# Antibody Fv variants against a DUF4440 domain-containing protein

The target is a DUF4440 domain-containing protein: MTSTEALTVPSAIREADRAVRAVIDAVCAAWAANDADAFVEPYAPDATVLLPGTFRHDREELRTAMAAAFAGPLKGSRALNEVQSVRFPGEDTALVICTRSVVLAGEDEPREESHALDSWVLSASDGAWWVRGFHGCPAHQA

The starting Fv, numbered sequentially along each chain: VH: QVQLVQSGAEVKKPGSSVKVSCKASGGTFSKYHIHWVRQAPGQGLEWIGRIEVAHDVTNYNQKFKGRATITADKSTSTAYMELSSLRSEDTAVYYCARFVLRRYGFVSYWGQGTLVTVSS VL: QIQLTQSPSSLSASVGDRVTITCSASSSVIYVYWYQQKPGKAPKAWIYYSEILQSGVPSRFSGSGSGTDYTLTISSLQPEDFATYYCQQTGFRTHTFGGGTKVEIK

The predicted pose of the binder on its target:
Amino acid sequence: MTSTEALTVPSAIREADRAVRAVIDAVCAAWAANDADAFVEPYAPDATVLLPGTFRHDREELRTAMAAAFAGPLKGSRALNEVQSVRFPGEDTALVICTRSVVLAGEDEPREESHALDSWVLSASDGAWWVRGFHGCPAHQA
Amino acid sequence: QVQLVQSGAEVKKPGSSVKVSCKASGGTFSKYHIHWVRQAPGQGLEWIGRIEVAHDVTNYNQKFKGRATITADKSTSTAYMELSSLRSEDTAVYYCARFVLRRYGFVSYWGQGTLVTVSS
Amino acid sequence: QIQLTQSPSSLSASVGDRVTITCSASSSVIYVYWYQQKPGKAPKAWIYYSEILQSGVPSRFSGSGSGTDYTLTISSLQPEDFATYYCQQTGFRTHTFGGGTKVEIK
């Protein structure tokens, strides 16, 4: 507890926020391990992923795409994610905004063209929070 | 109100199989995740596996992989757990369960349990 | 697959005693759930998100912990509290229960 306003937030809301952030962390950890199976583990079977020019229709399609990426252009890479906000529009739904960038193998800094703002939709189900949707948007200075 | 009603007690011989049913009511069955948990006499709870009904996706405790089969029938709102190659240590009460988490709140729903006795 | 080890496996205590039950995970988990089970009955959800009491659970119960180590504490044991308590972790594909801690009256 860091402030009076923090003390007025129900404990369950604080724990839900922590749980949702941990899902994002698990996905990032799996990216760093270049492990496509672990990467999709937090995703619901029917989860969708939208990126510029790309639509992954479900978890299996995402797993296949990530396995190929980790064997090719993303081999040895890691994602740097920073959660900007977590909102709960309903009791079983979370919306998360992250900034993301990617550090390629052998490099110390993320590539400028990899900067993105990501929107995550999660739902609570089966005792856990699951990714239902992801939409990545390139972040460029005008 | 969600209710989970299980099939009755069974007595089985070693090496045979058992199939326990769990009929759900009080909600939309296709949205359910149904878990199976057993408890041997005087012992703790042991998770067997689960099924996500909507997508027919199953996951198992590694201990039971190859012996347990979990299925669901949407038309009858019934989940099933079949355990093969039974041995005496499989004697237990078998529960079906559903776990519902929300941003605030949690509810667990449990069937009444099905005693399976494996005896030679 | 994550293993949960509860300790002690059983304990005897007097009414009014402070009781502490531990649940240790083989690798880091986000949170655990706690259940109370009385003989002949299905388990009842007791604590969720490691520390939030279910509606109707007396305030003498508390939960805490993070990472691999979690506790359930009863500050002043009452006759209705003797039962077996289980921790549970929920992963995305698999769940695990601890072995249970049986709390008996001395």

All structures and binding effects here are predicted by computation, not measured in a laboratory.

1. Is the light Ile30Trp variant worse at binding than the starting design? Prediction: yes, it is worse. In CDR-L1, isoleucine rests against target Ala19 and Ala22, small residues on a helix. Tryptophan may be too bulky there, but the variant cannot be placed reliably, so the cause is uncertain. The start remains the working design.

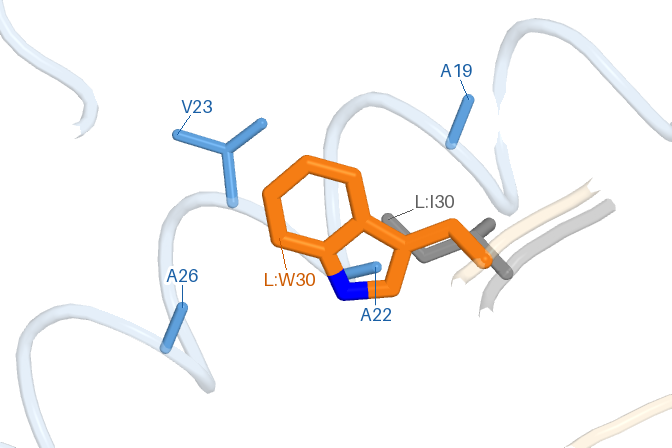
Light Ile30Trp near target Ala19, Ala22, Val23 and Ala26, with the old side chain gray, the new one orange and target residues blue. Each close-up shows one of several predicted models, with close polar atoms joined by dashes; the text counts only contacts that most of the models share.

2. Does light Phe92Leu hurt binding? Prediction: yes, it hurts. This CDR-L3 phenylalanine lies among target Val23, Glu41, Pro42, Ala128 and Trp130. Leucine is also hydrophobic but lacks the broad ring, and may cover that patch less well, although no dependable structure shows this. Phenylalanine stays.

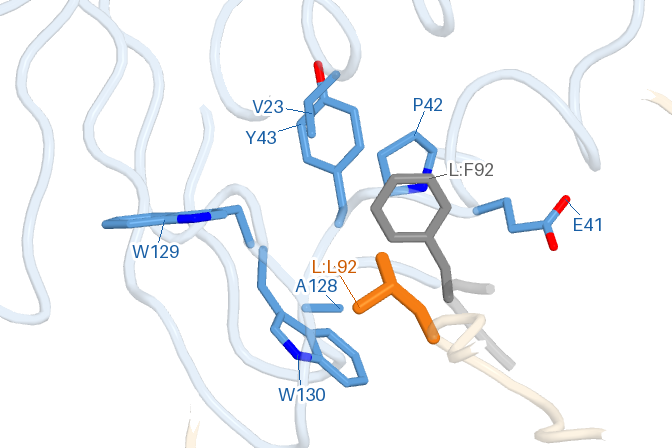
Light Phe92Leu with target Val23, Glu41, Pro42, Ala128 and Trp130.

3. How would light Phe92Tyr change engagement with the target? Prediction: it strengthens engagement greatly. The ring still meets target Glu41, Pro42, Ala128 and Trp130, trades Val23 for Trp129, and gains a hydrogen bond to the Trp129 backbone. That bond, made possible by the hydroxyl, probably anchors the ring. Although heavy Val57 loses contact with target Pro45, the substitution enters the working design.

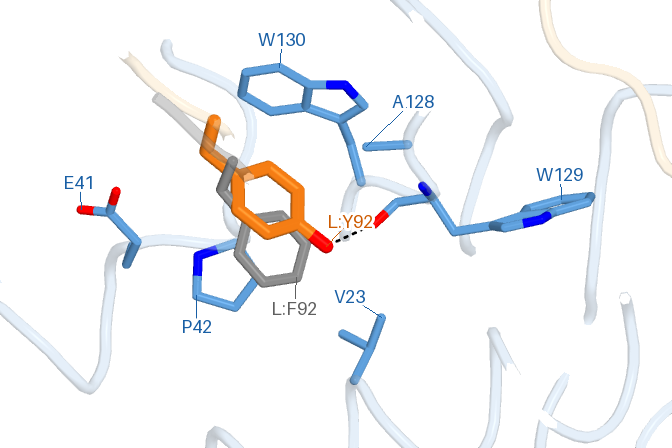
Light Phe92Tyr with target Val23, Glu41, Pro42, Trp129 and Trp130.

4. Is heavy Leu101Val affinity-enhancing, affinity-reducing or neutral? Prediction: strongly affinity-reducing. Leucine extends from CDR-H3 to target Gly127 and Ala128. Valine is shorter and branches nearer the backbone, so it may fall short of these small residues, though its placement is too uncertain to confirm that. Leucine is retained.

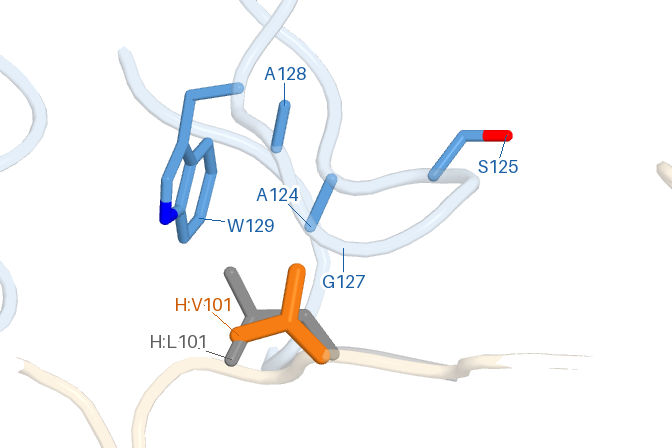
Heavy Leu101Val with target Ala124, Gly127, Ala128 and Trp129.

5. Does heavy His33Phe outperform the working design at binding? Prediction: yes, it outperforms. In CDR-H1, histidine lies against target Asp126 and Trp130 and hydrogen-bonds to the aspartate. Phenylalanine keeps both neighbours without the bond. A less polar ring may fit better here, particularly as other binder residues already offer target Asp126 polar partners. The substitution is carried forward.

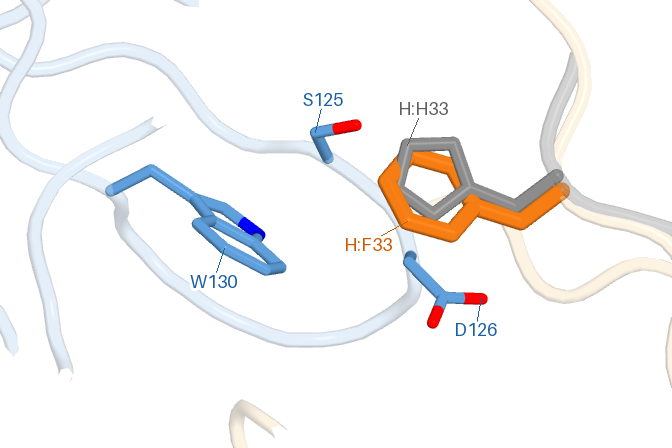
Heavy His33Phe with target Ser125, Asp126 and Trp130.

6. Would heavy Arg50Tyr be worth keeping? Prediction: no, binding declines sharply. This CDR-H2 arginine forms a salt bridge with target Asp126, whereas neutral tyrosine only grazes Asp126 and Trp130. Heavy Phe99 gains a backbone hydrogen bond to target Asp126, and light Thr90 stops pressing against target Gly127. The lost charge pair is the likeliest cause, and arginine stays.

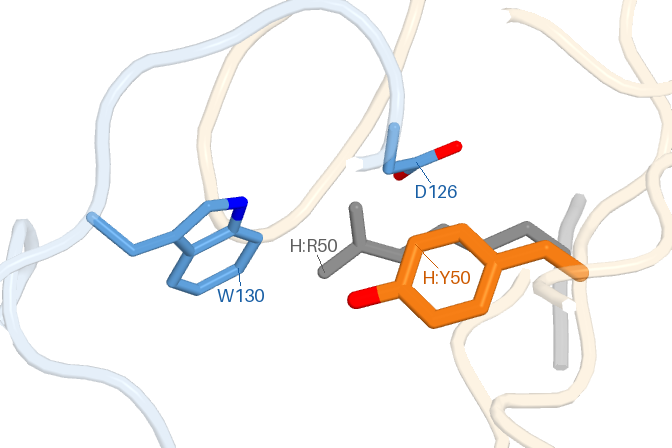
Heavy Arg50Tyr with target Asp126 and Trp130.

7. Is light Tyr92Pro worse at binding than the working design? Prediction: yes, it is worse. Proline touches target Pro42, Tyr43 and Trp130 but gives up Glu41, Ala128 and Trp129, including the hydrogen bond. Light Tyr31 and Thr90 lose their bonds to the target Gly127 backbone, the former switching to that of target Trp129. The small, rigid ring seems to unsettle its neighbours while covering less surface. Tyrosine remains.

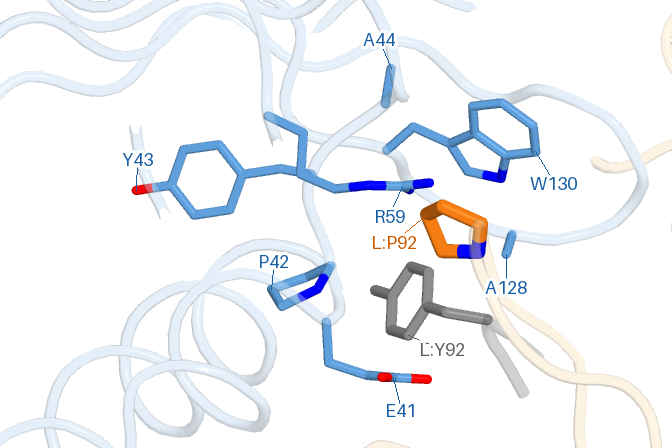
Light Tyr92Pro with target Glu41, Pro42, Tyr43, Ala128 and Trp130.

8. Does light Ile30Arg hurt binding? Prediction: yes, it hurts. Arginine still reaches target Ala22 but leaves Ala19. Elsewhere, heavy His55 gains a hydrogen bond to target Asp46, while heavy Tyr104 loses its backbone bond to target Glu91. Together with the tryptophan result, this suggests that the alanine patch prefers a compact hydrophobic partner. Isoleucine is kept.

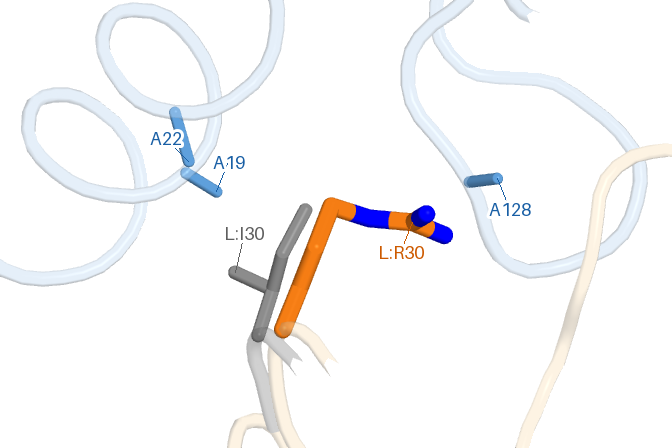
Light Ile30Arg with target Ala19, Ala22 and Ala128.

9. How would heavy Phe99Val change engagement? Prediction: it weakens engagement greatly. This CDR-H3 ring only brushes target Asp126 and Gly127, and the variant has no trustworthy bound structure, so the contacts do not explain the loss. The ring may support the loop's shape from within the antibody. The working design is unchanged.

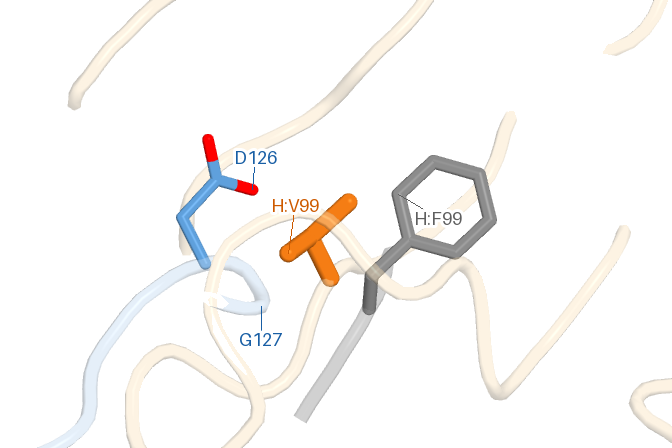
Heavy Phe99Val laid onto the earlier design's pose, with target Asp126 and Gly127.

10. Should light Tyr33Ser be classed as affinity-enhancing, affinity-reducing or neutral? Prediction: affinity-reducing. From CDR-L1, tyrosine leans on target Gly127 and hydrogen-bonds to its backbone. Serine also has a hydroxyl but appears too short to deliver it, making no lasting contact. Heavy Leu101 loses target Ala128, and a new bond from light His95 to the target Asp126 backbone apparently cannot compensate. Tyrosine stays.

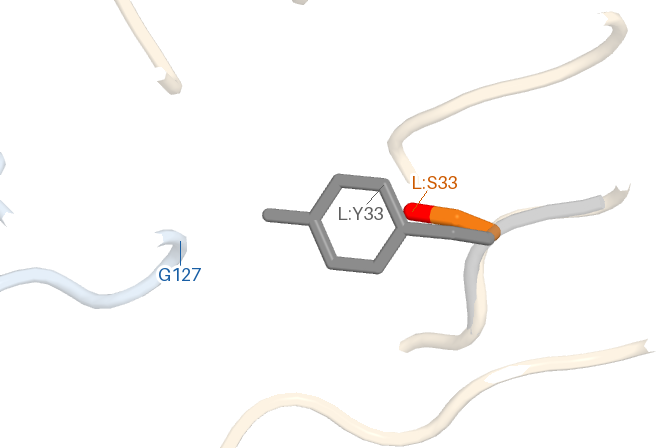
Light Tyr33Ser with target Gly127.

11. Does light Tyr48Val outperform the working design? Prediction: no, it underperforms. This framework tyrosine only skims target Ala12, and valine has no stable contact. Elsewhere, heavy Leu101 gains target Ala124 and Trp129, while heavy Tyr104 loses its backbone bond to target Glu91. These mixed changes give no clear explanation, though the ring may help position nearby loops. The substitution is dropped.

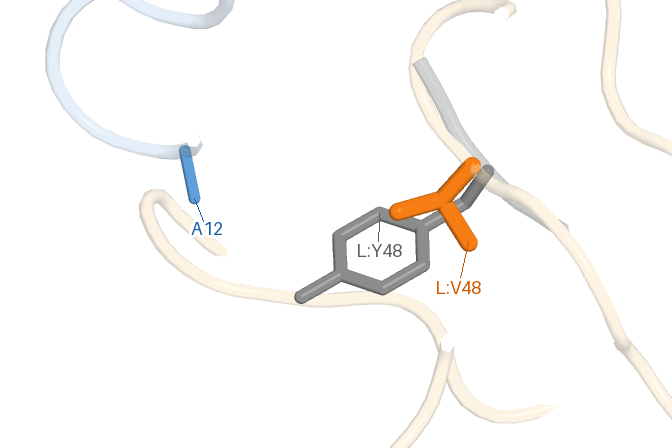
Light Tyr48Val with target Ala12.

12. If heavy Arg103Glu were adopted, would it be worth keeping? Prediction: no, binding declines. At this CDR-H3 position, glutamate preserves contact with target Phe88 and Glu91, including the backbone hydrogen bond, but exchanges Ile13 and Ala16 for Trp129. Its shorter reach and negative charge beside target Glu91 probably outweigh a new salt bridge from heavy Arg102 to that residue. Arginine is retained.

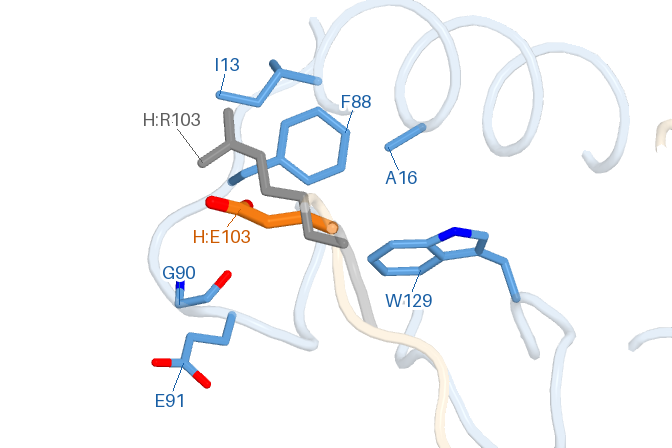
Heavy Arg103Glu with target Ile13, Ala16, Phe88, Glu91 and Trp129.

13. Is light Tyr92Arg a poorer binder than the working design? Prediction: yes, much poorer. Arginine forms a salt bridge with target Glu41 and hydrogen-bonds to its backbone, but light Arg93 loses its own bridge there. Contact with target Trp130 survives, while Pro42, Ala128 and Trp129 are left behind. The variant seems to sacrifice aromatic packing and the tyrosine's hydrogen bond merely to relocate a charge pair. Tyrosine stays.

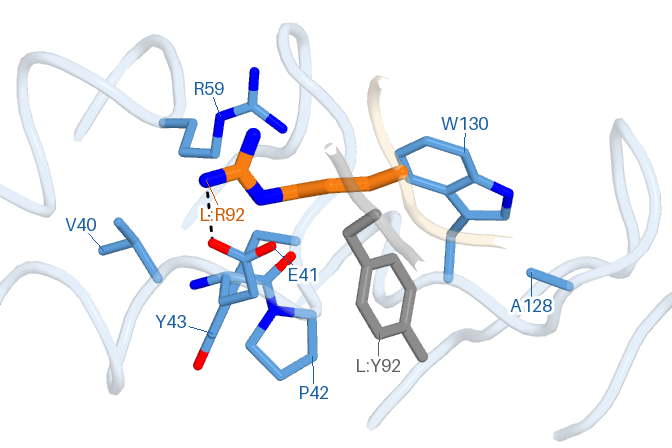
Light Tyr92Arg with target Glu41, Pro42, Ala128 and Trp130.

14. Does heavy Tyr104Ser hurt binding? Prediction: no, it helps. This CDR-H3 tyrosine sits against target Ala12, Ile13 and Glu91. Serine gives up that packing, keeps the backbone hydrogen bond to target Glu91 and adds a side-chain bond to it. Heavy Arg103 gains a salt bridge to the same glutamate, and heavy Arg50 now meets target Trp130. The smaller residue may let the loop settle around the carboxylate. Serine joins the working design.

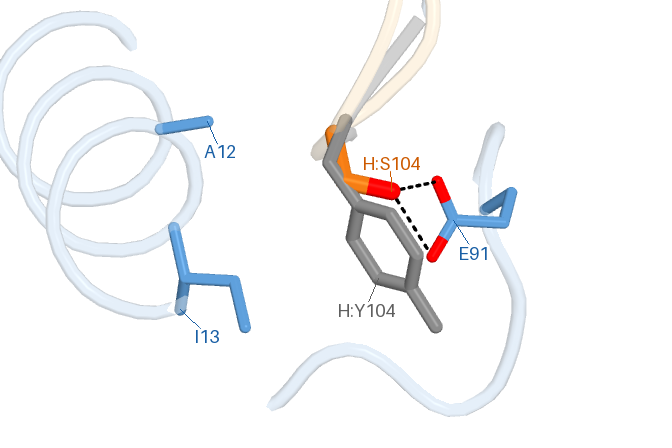
Heavy Tyr104Ser with target Ala12, Ile13 and Glu91.

15. How would light Arg93Lys change engagement? Prediction: it leaves engagement about the same. The CDR-L3 arginine forms a salt bridge with target Glu41, while lysine keeps the charge without a persistent contact. That bridge seems to contribute little, perhaps because water competes for both partners. The working design keeps arginine.

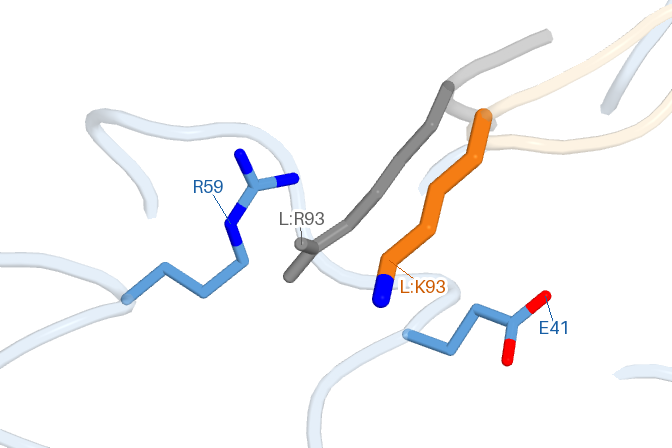
Light Arg93Lys with target Glu41 and Arg59.

16. Is light Tyr49Leu affinity-enhancing, affinity-reducing or neutral? Prediction: strongly affinity-reducing. In CDR-L2, tyrosine lies along target Glu15 and Ala16 and hydrogen-bonds to Trp129. Leucine cannot make that bond and touches target Ala19 instead. Light Ile30 loses that alanine, and light Tyr31 loses its bond to target Gly127. Despite new CDR-H3 contacts, the tyrosine appears important for seating the light chain, and it is kept.

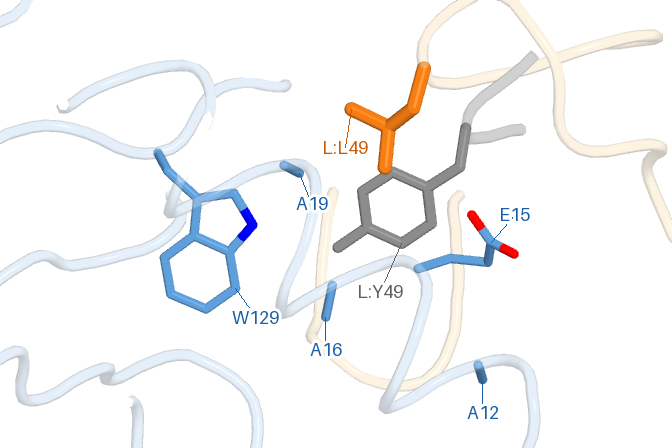
Light Tyr49Leu with target Glu15, Ala16, Ala19 and Trp129.

The best design overall carries light Phe92Tyr, heavy His33Phe and heavy Tyr104Ser, and is predicted to bind far better than the start, with a confidently modelled interface: VH: QVQLVQSGAEVKKPGSSVKVSCKASGGTFSKYFIHWVRQAPGQGLEWIGRIEVAHDVTNYNQKFKGRATITADKSTSTAYMELSSLRSEDTAVYYCARFVLRRSGFVSYWGQGTLVTVSS VL: QIQLTQSPSSLSASVGDRVTITCSASSSVIYVYWYQQKPGKAPKAWIYYSEILQSGVPSRFSGSGSGTDYTLTISSLQPEDFATYYCQQTGYRTHTFGGGTKVEIK

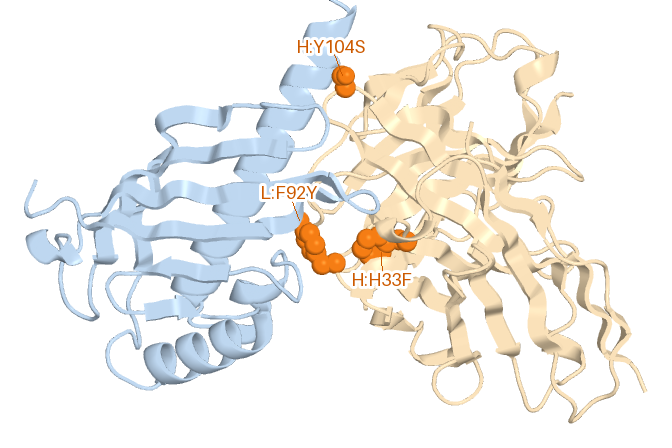
The whole final complex, with the target pale blue, the binder pale orange and side chains that differ from the start as orange spheres.

The predictions favor tyrosines at light 92, 49 and 33, each pairing ring contact with a hydrogen bond to target Trp129 or Gly127. Around target Asp126 to Ala128, they favor arginine at heavy 50 for its salt bridge, phenylalanine at heavy 33 and the reach of leucine at heavy 101. Target Glu91 is best served by arginine at heavy 103 beside a small, polar serine at heavy 104, and target Ala19 and Ala22 by a compact isoleucine at light 30.

They disfavor larger side chains at light 30, nonaromatic ones at light 92, an acid at heavy 103 and loss of the charge at heavy 50. They also warn against trimming heavy Phe99 or light Tyr48 to valine, however little those rings touch the target. Light 93, by contrast, is predicted to accept either arginine or lysine.